The target is RelG, a bacterial toxin, and the binder is a nanobody of 122 residues. The site spans the target's N-terminal strand, the helical surface that follows it, and neighbouring loop residues.

Target sequence: MFQVIYTAKALKSLSKLDKTQARLIVAWIEKNLVNSSNPRFTGKNIKGDLADWRYRVGNYRILCHIIDQTITIEVVNIGHRKDIYK

Starting nanobody: QWQLVESGGGLVQAGGSLRLSCTASGFTLSDLSTGWYRQTAGNEREWVAAILSIGVELYADSVKGRFTISRDNAKNTVYLQMNSLKPEDTAVYYCAASEEFSARNERVYDYWGQGTPVTVSS

Predicted complex (target, then binder):
């Protein structure tokens, strides 16, 4: 079962969003990623310096580093699809 | 030197209420995520509730609807209001704080309190 860590950067990114949207994104992560057995069942592999996987919640993207050795999903950034890859 | 101190624990009858406090000195809680954990003898520490740095509140299923977490930035204090207490809530309660957040990975937390015991009698 995978655990989830929100990095300080991810929490800072969430702080810049509308609070209602931030709550919905956190709720999605808690429901779908925390205690997941197959975190790669949804989302897509990406080529990024900080992240190797991404999920979608509406127009927002959740960028993660999935670490099989420690059974961890590290949420490294969150943002609007048009801004997140910059 | 930093310090994170829990208070408000004690003995209470089932169905009763307690309010726990977690006060920081030497650092500021408003920029951090703060969580409450509890532990009974012989068991692993269990996550109870958290308030993330962004103000989002999260609760373990076992306490949803009964416990409420809140933060008072002026007092540098996080509270856990525990209502409708059950004997199963008997534990030592710890607060912890960190820049990162994880409900299940205790190793992310930079600051831990010493614990405050809560006993709920039937």
């Amino acid at each position: 079962m995978f655990q989830v860590i929100y990095t300080a950067k991810a929490l800072k990114s969430l702080s810049k969003l509308d609070k209602t949207q931030a709550r919905l994104i956190v709720a999605w992560i808690e429901k779908n990623l925390v205690n997941s057995s197959n975190p790669r069942f949804t989302g897509k592999n990406i080529k990024g310096d900080l992240a190797d996987w991404r999920y979608r919640v509406g127009n927002y993207r959740i960028l993660c580093h999935i670490i099989d050795q420690t059974i961890t999903i590290e949420v490294v950034n969150i943002g609007h699809r048009k801004d997140i890859y910059k | 030197q930093w310090q994170l101190v829990e208070s408000g624990g004690g003995l209470v009858q089932a169905g009763g209420s307690l309010r726990l406090s977690c006060t920081a000195s030497g650092f500021t809680l408003s920029d951090l995520s703060t969580g409450w954990y509890r532990q009974t003898a012989g068991n692993e520490r269990e996550w109870v509730a958290a308030i993330l740095s962004i103000g989002v509140e999260l609760y373990a299923d076992s306490v949803k609807g009964r416990f409420t977490i809140s933060r008072d930035n002026a007092k540098n204090t996080v509270y856990l209001q525990m209502n409708s207490l059950k004997p199963e809530d008997t534990a030592v309660y710890y607060c912890a704080a960190s820049e990162e957040f994880s409900a299940r990975n205790e190793r992310v937390y930079d600051y831990w309190g010493q614990g405050t015991p809560v006993t709920v009698s039937s």

Residues are numbered sequentially along each chain, not by an antibody scheme. Nothing here is measured: every structure and every effect on binding is a computed prediction.

At the start, the binder's CDR2 loop lies against the target's helices through I54, V56 and L58, while CDR3 runs along the strand. Each step makes one or more substitutions in the best binder so far, the current lead, and is compared with it.

Q: Does the E100R variant outperform the starting design at binding?

A: Yes, it is predicted to, and it becomes the current lead. In CDR3, E100 rests against target I5 and T7, close to the like charge of target E74. Arginine keeps only the T7 contact, so the gain plausibly comes from relieving charge repulsion.

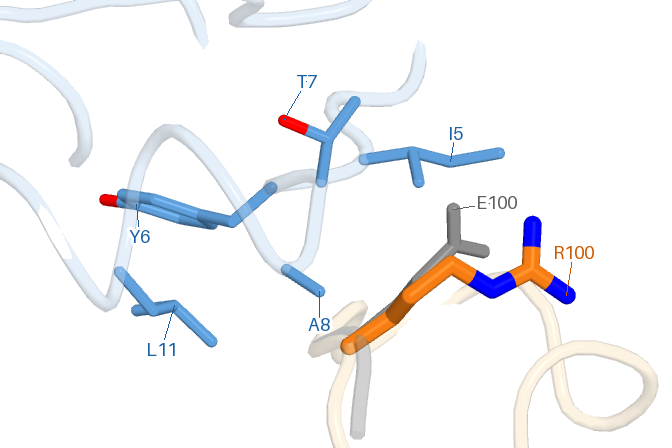
E100R beside target I5, Y6, T7, A8 and L11, with the old side chain gray, the new one orange and target residues blue. Only one of the repeated predictions is pictured each time, with dashes for its possible hydrogen bonds; the discussion ignores those that don't recur across predictions.

Q: Consider V56I in CDR2. Is it worth making?

A: Not for binding, where no change is expected, so valine stays. V56 sits against target R23 and V26. Isoleucine's extra carbon also reaches A22, but binder L52 loses touch with target L11, and the two changes may cancel.

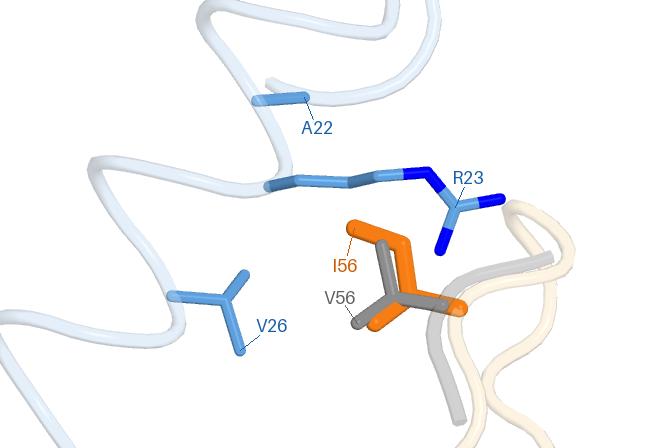
V56I with target A22, R23 and V26.

Q: Should S102M and N105V go into an affinity-maturation round together?

A: No, they are predicted to undermine binding severely. In CDR3, S102 hydrogen-bonds to the backbone of target V4, and N105 to target Q3. Their nonpolar replacements still touch the strand but make neither bond. Binder R104 also loses its hydrogen bond to target N35, while binder L58 and R100 leave target V26 and T7. Lost polar pairing is a likely cause, though neither substitution can be blamed alone.

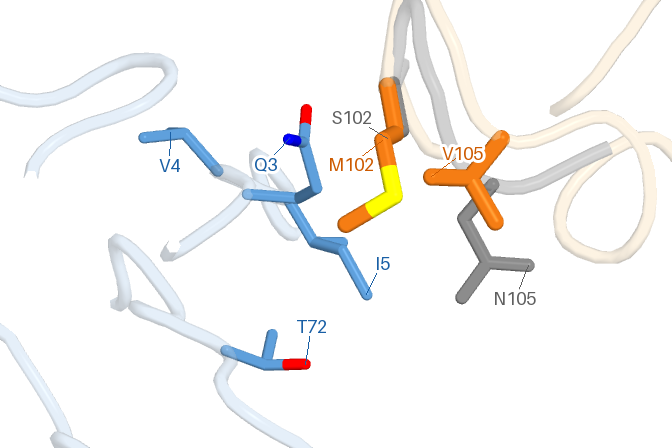
S102M and N105V near target Q3, V4, I5 and T72.

Q: Imagine a binder that differs from the current lead only by V108A. How would its affinity compare?

A: Its predicted affinity is far lower. V108 in CDR3 leans on target I5, whereas alanine finds no lasting contact. The binder shifts: its F101 meets target L11 and L14 but loses a backbone hydrogen bond with Y6, and its L52 and R100 come away from target L11 and T7. This small hydrophobic contact may hold CDR3 in register.

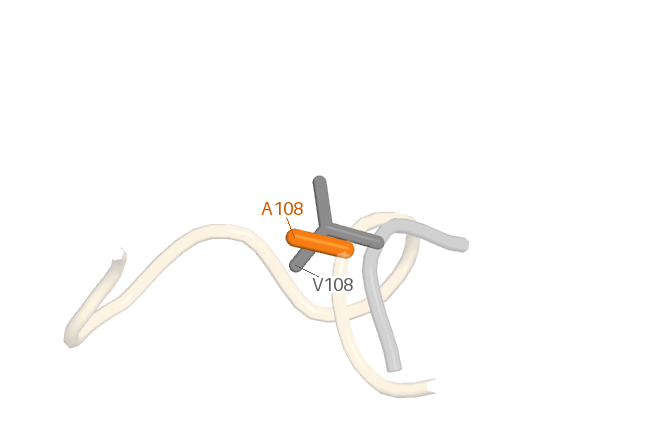
V108A, with the old binder laid onto the new pose and no target residue near enough to draw.

Q: A basic question: what does L58F do to affinity?

A: It reduces predicted affinity, so leucine stays. Both side chains contact target V26 and E30 from CDR2. With the ring present, however, binder V56 parts from target V26, and binder N105 from target I5. The extra bulk may unsettle the fit without reaching anything new.

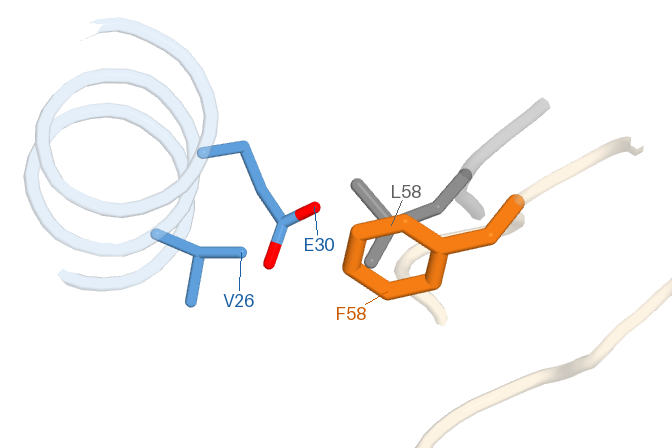
L58F beside target V26 and E30.

Q: Does V56F outperform the current lead at binding?

A: No, they are predicted to perform alike, and the lead stands. Phenylalanine adds target A22 to valine's contacts with R23 and V26, while binder L52 loses target L11 and V26. As with isoleucine, a larger residue here seems to trade one contact for another.

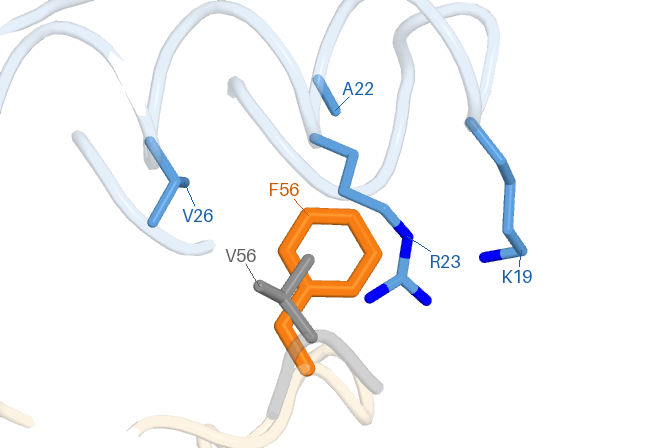
V56F among target K19, A22, R23 and V26.

Q: What about L52F together with R100E? Is the pair worth it?

A: Probably not; binding is predicted to fall sharply. L52 in CDR2 touches target L11 and V26, and phenylalanine here keeps only V26. The restored glutamate gives up arginine's contact with target T7 and merely grazes I5. The first step makes the negative charge a suspect, but this pair alone cannot separate the effects.

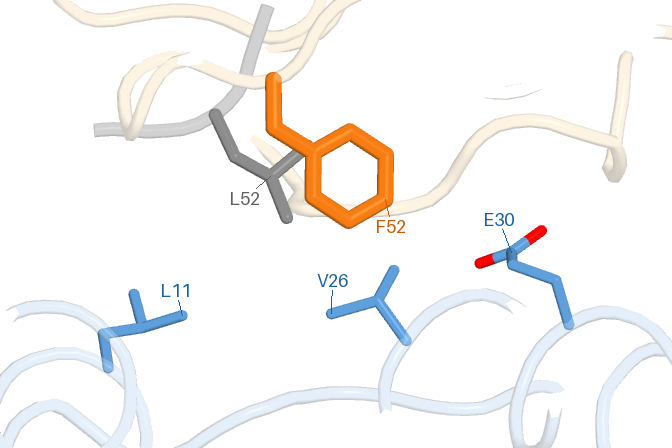
L52F with target L11, V26 and E30.

Q: Should E99V go into the maturation round?

A: It is optional, since predicted binding is unaffected, and it is not carried forward. E99 in CDR3 only brushes target A8 and L11, while valine settles against A8. That small nonpolar contact apparently adds little.

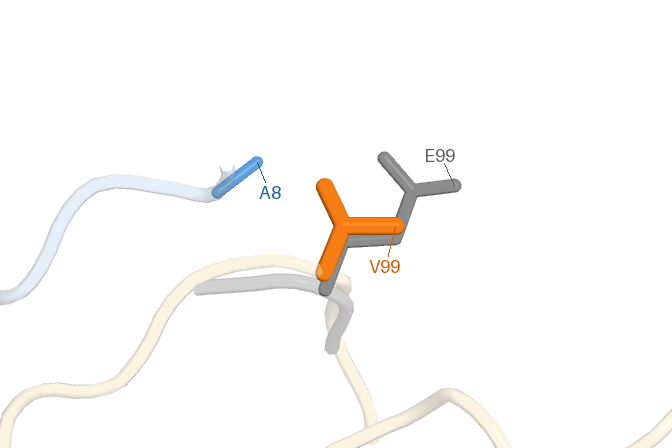
E99V next to target A8.

Q: Suppose L52F is the only difference from the current lead. How would affinity compare?

A: It is computed to be roughly unchanged, so leucine stays. The ring keeps target L11 and V26 and adds Y6 and L14. Binder R100 gains target A8, but binder S102 loses its hydrogen bond to target V4, perhaps offsetting the added packing. The earlier pair's large loss therefore points to R100E, alone or in combination with the ring.

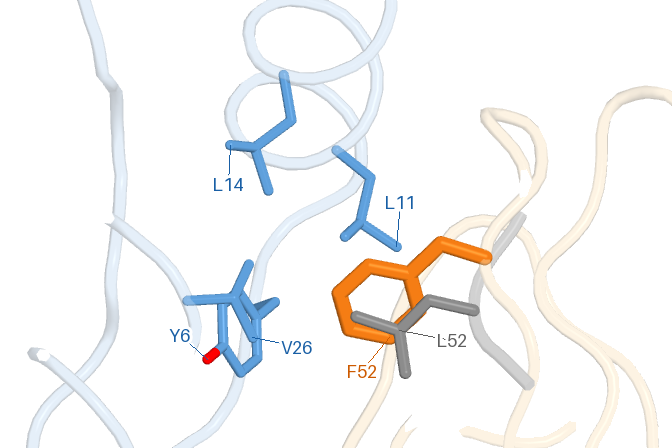
L52F among target Y6, L11, L14 and V26.

Q: Put simply, what do S53N and R107E together do to affinity?

A: They raise predicted affinity, and both enter the current lead. S53 in CDR2 scarcely reaches target L11; the longer asparagine lies against it and hydrogen-bonds to its backbone. Position 107 in CDR3 has no stable target contact before or after. Binder I54 and R100 gain target A22 and A8, and binder R104 bonds to the backbone of target M1, while binder L52 and L58 lose target L11 and V26. Asparagine offers the more visible explanation, but the charge reversal may contribute too.

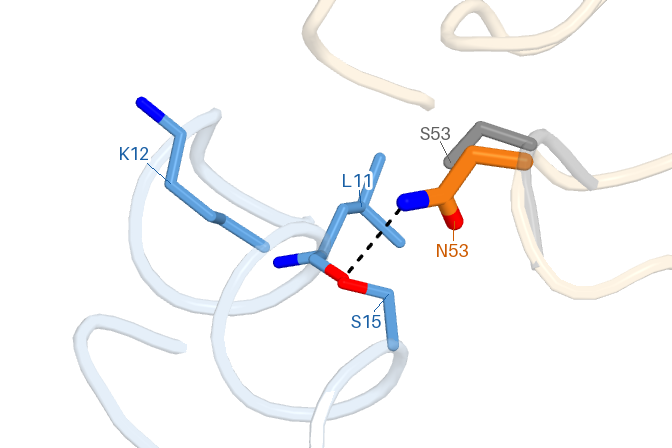
S53N beside target L11, K12 and S15.

Q: Does a variant with L52K and F101M outperform the current lead?

A: No, it is predicted to bind far worse. In the lead, L52 rests on target V26, while F101 lies against target Y6 and pairs with its backbone. The variant cannot be placed reliably on the target, so there are no new contacts to read. A charge beside a hydrophobic patch and the loss of an aromatic ring are both plausible causes.

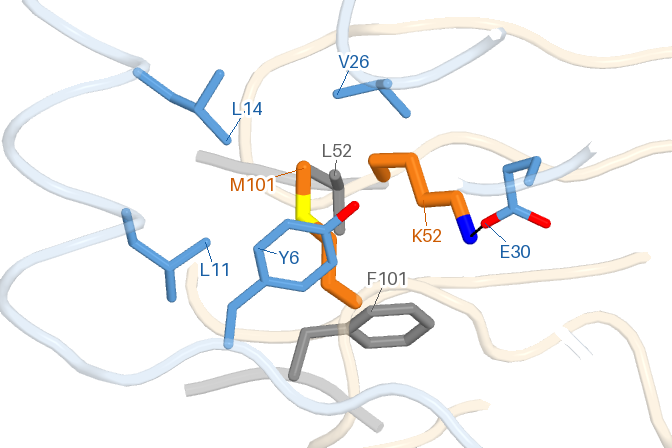
F101M and L52K with target Y6, L11, L14, V26 and E30.

Q: Now take R100G. Is it worth making?

A: Probably not; binding is expected to fall. Arginine lies along target T7 and A8, whereas glycine only skims these, Y6 and L11. Binder E99 picks up target A8, but binder V108 loses target I5. Without a side chain here, CDR3 may be too flexible to stay well seated.

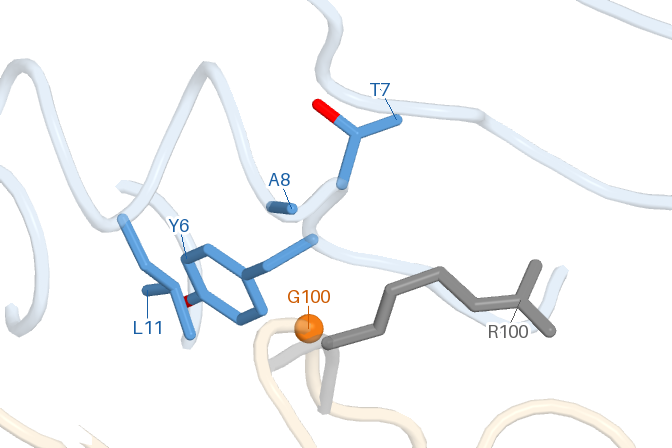
R100G near target Y6, T7, A8 and L11.

Q: Does G55K belong in the maturation round?

A: No, it weakens modelled binding. G55 in CDR2 hardly meets target R23. With lysine, the backbone at 55 hydrogen-bonds to R23, and binder E57 forms a salt bridge with that same arginine. Yet binder N53 loses both its bond and its packing with target L11, and binder I54 leaves target A22. The new polar contacts seem not to repay those losses.

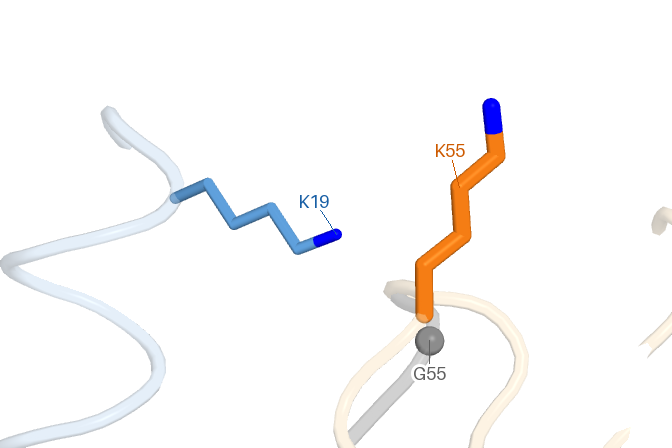
G55K with target K19.

Q: Picture the current lead with only V108T changed. How would its affinity compare?

A: It is predicted to be lower. Threonine has nearly valine's shape and still touches target I5, but it puts a hydroxyl where a methyl was, and binder S102 loses its bond to the backbone of target V4. Together with V108A, this suggests that the position needs both bulk and nonpolar character.

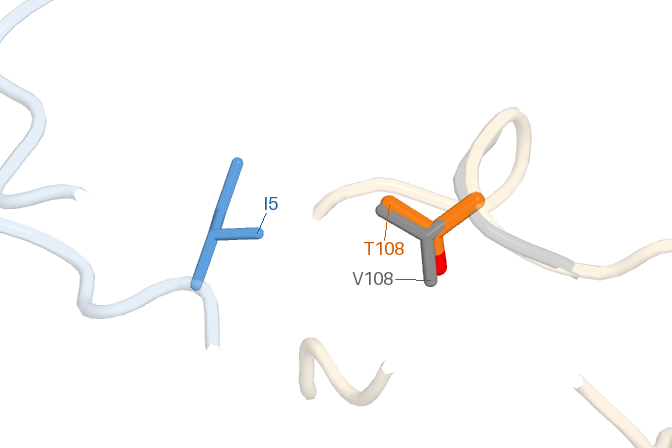
V108T beside target I5.

Q: What do V56I and R100A, made together, do to affinity?

A: They leave predicted affinity about the same, and neither is kept. Isoleucine holds valine's contacts with target R23 and V26, while alanine retains target T7 but not A8. Binder E99 takes up A8, and binder I54 loses target A22. Unless isoleucine masks a cost, position 100 seems not to need a positive charge, and avoiding glutamate and glycine may matter more.

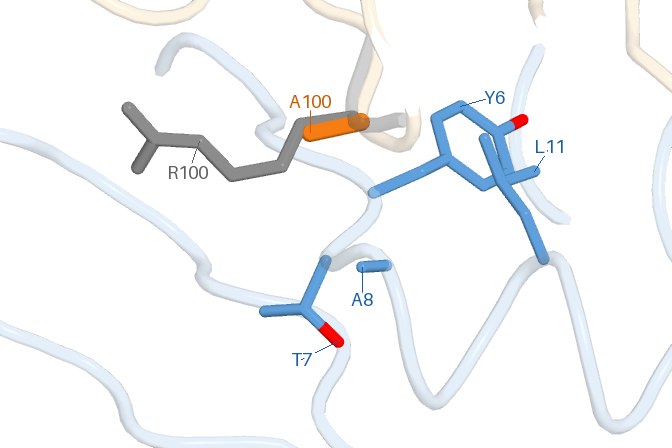
R100A near target Y6, T7, A8 and L11.

Q: Does A103R outperform the current lead at binding?

A: Yes, it is predicted to, and it becomes the lead. A103 in CDR3 has no persistent contact with the target. Arginine is long enough to form a salt bridge with target E30, and that charge pairing probably outweighs the contact binder V56 loses with target V26.

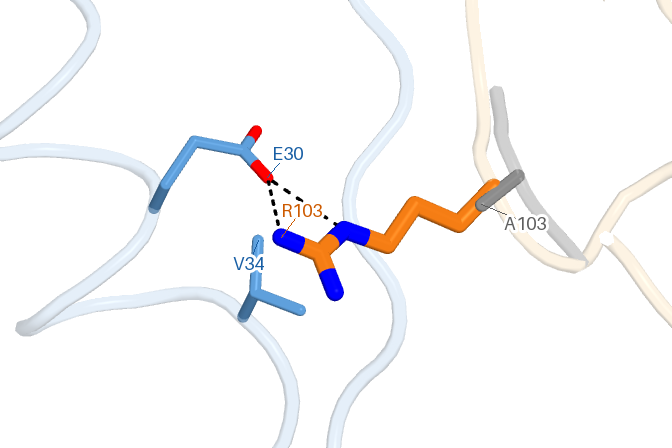
A103R with target E30 and V34.

Q: How about L58T with R104M? Is that worth it?

A: Probably not; a large drop in binding is predicted. Threonine replaces leucine's packing against target E30 with a hydrogen bond. Methionine keeps arginine's contact with target Q3 and adds N35, but loses the bond to the M1 backbone. Binder V56 regains target V26. The cost could lie in the smaller nonpolar surface at 58, the lost bond and charge at 104, or both.

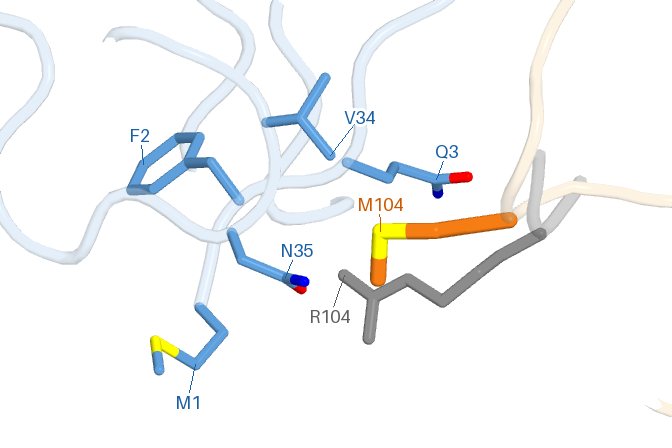
R104M among target M1, F2, Q3, V34 and N35.

Q: Should N53S and F101L go into the maturation round?

A: No, together they are predicted to weaken binding greatly. Serine gives up asparagine's bond and packing with target L11 and only brushes S15. Leucine keeps phenylalanine's backbone bond and contact with target Y6. Binder L52 moves from target V26 to L11, and binder V56 regains V26. Losing the asparagine bond may hurt, as may losing the ring, but neither is tested alone.

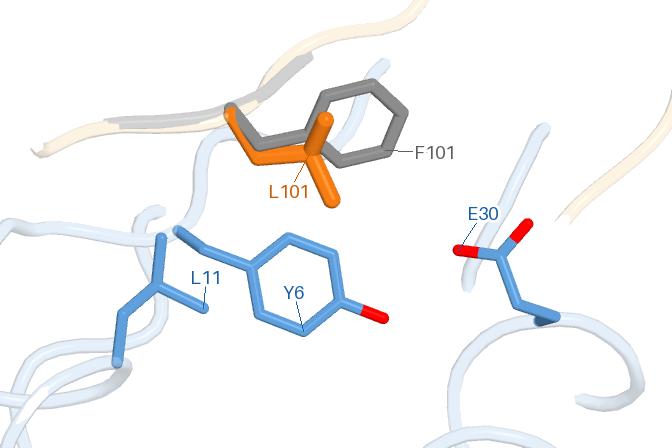
F101L beside target Y6, L11 and E30.

The best design carries S53N, R100 from the E100R substitution, A103R and R107E. It is predicted to bind far better than the start, with a confidently modelled interface.

Final nanobody: QWQLVESGGGLVQAGGSLRLSCTASGFTLSDLSTGWYRQTAGNEREWVAAILNIGVELYADSVKGRFTISRDNAKNTVYLQMNSLKPEDTAVYYCAASERFSRRNEEVYDYWGQGTPVTVSS

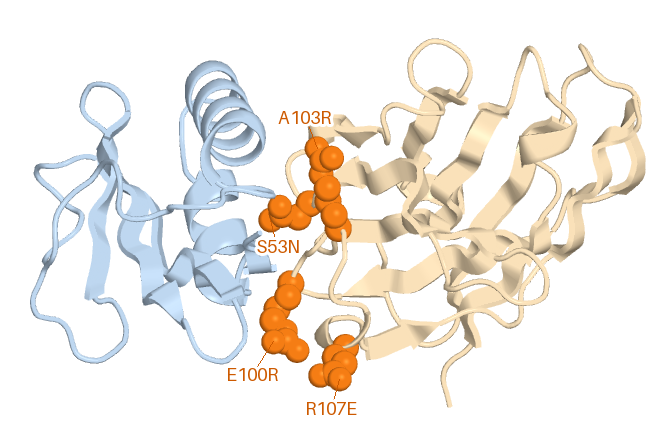
The final complex, with the target pale blue, the binder pale orange and the side chains that differ from the start as orange spheres.

Along the target's strand, the predictions favor a CDR3 that combines hydrogen bonds with a hydrophobic anchor. Binder F101 pairs with target Y6, and binder S102, R104 and N105 bond to target V4, M1 and Q3, although these positions are only ever changed alongside another substitution. The evidence is more direct for valine at 108 against target I5, and for arginine at 103 reaching target E30. Position 100 suits arginine and appears to tolerate alanine.

On the helices, the predictions favor nonpolar CDR2 residues at 52, 54, 56 and 58, with asparagine at 53 bonding to the backbone of target L11. Extra bulk at 52 or 56 brings no expected gain. They argue against glutamate or glycine at 100, alanine or threonine at 108, phenylalanine at 58 and lysine at 55, and, less certainly, against lysine at 52, removing the ring at 101, or exchanging CDR3's hydrogen-bonding side chains for nonpolar ones.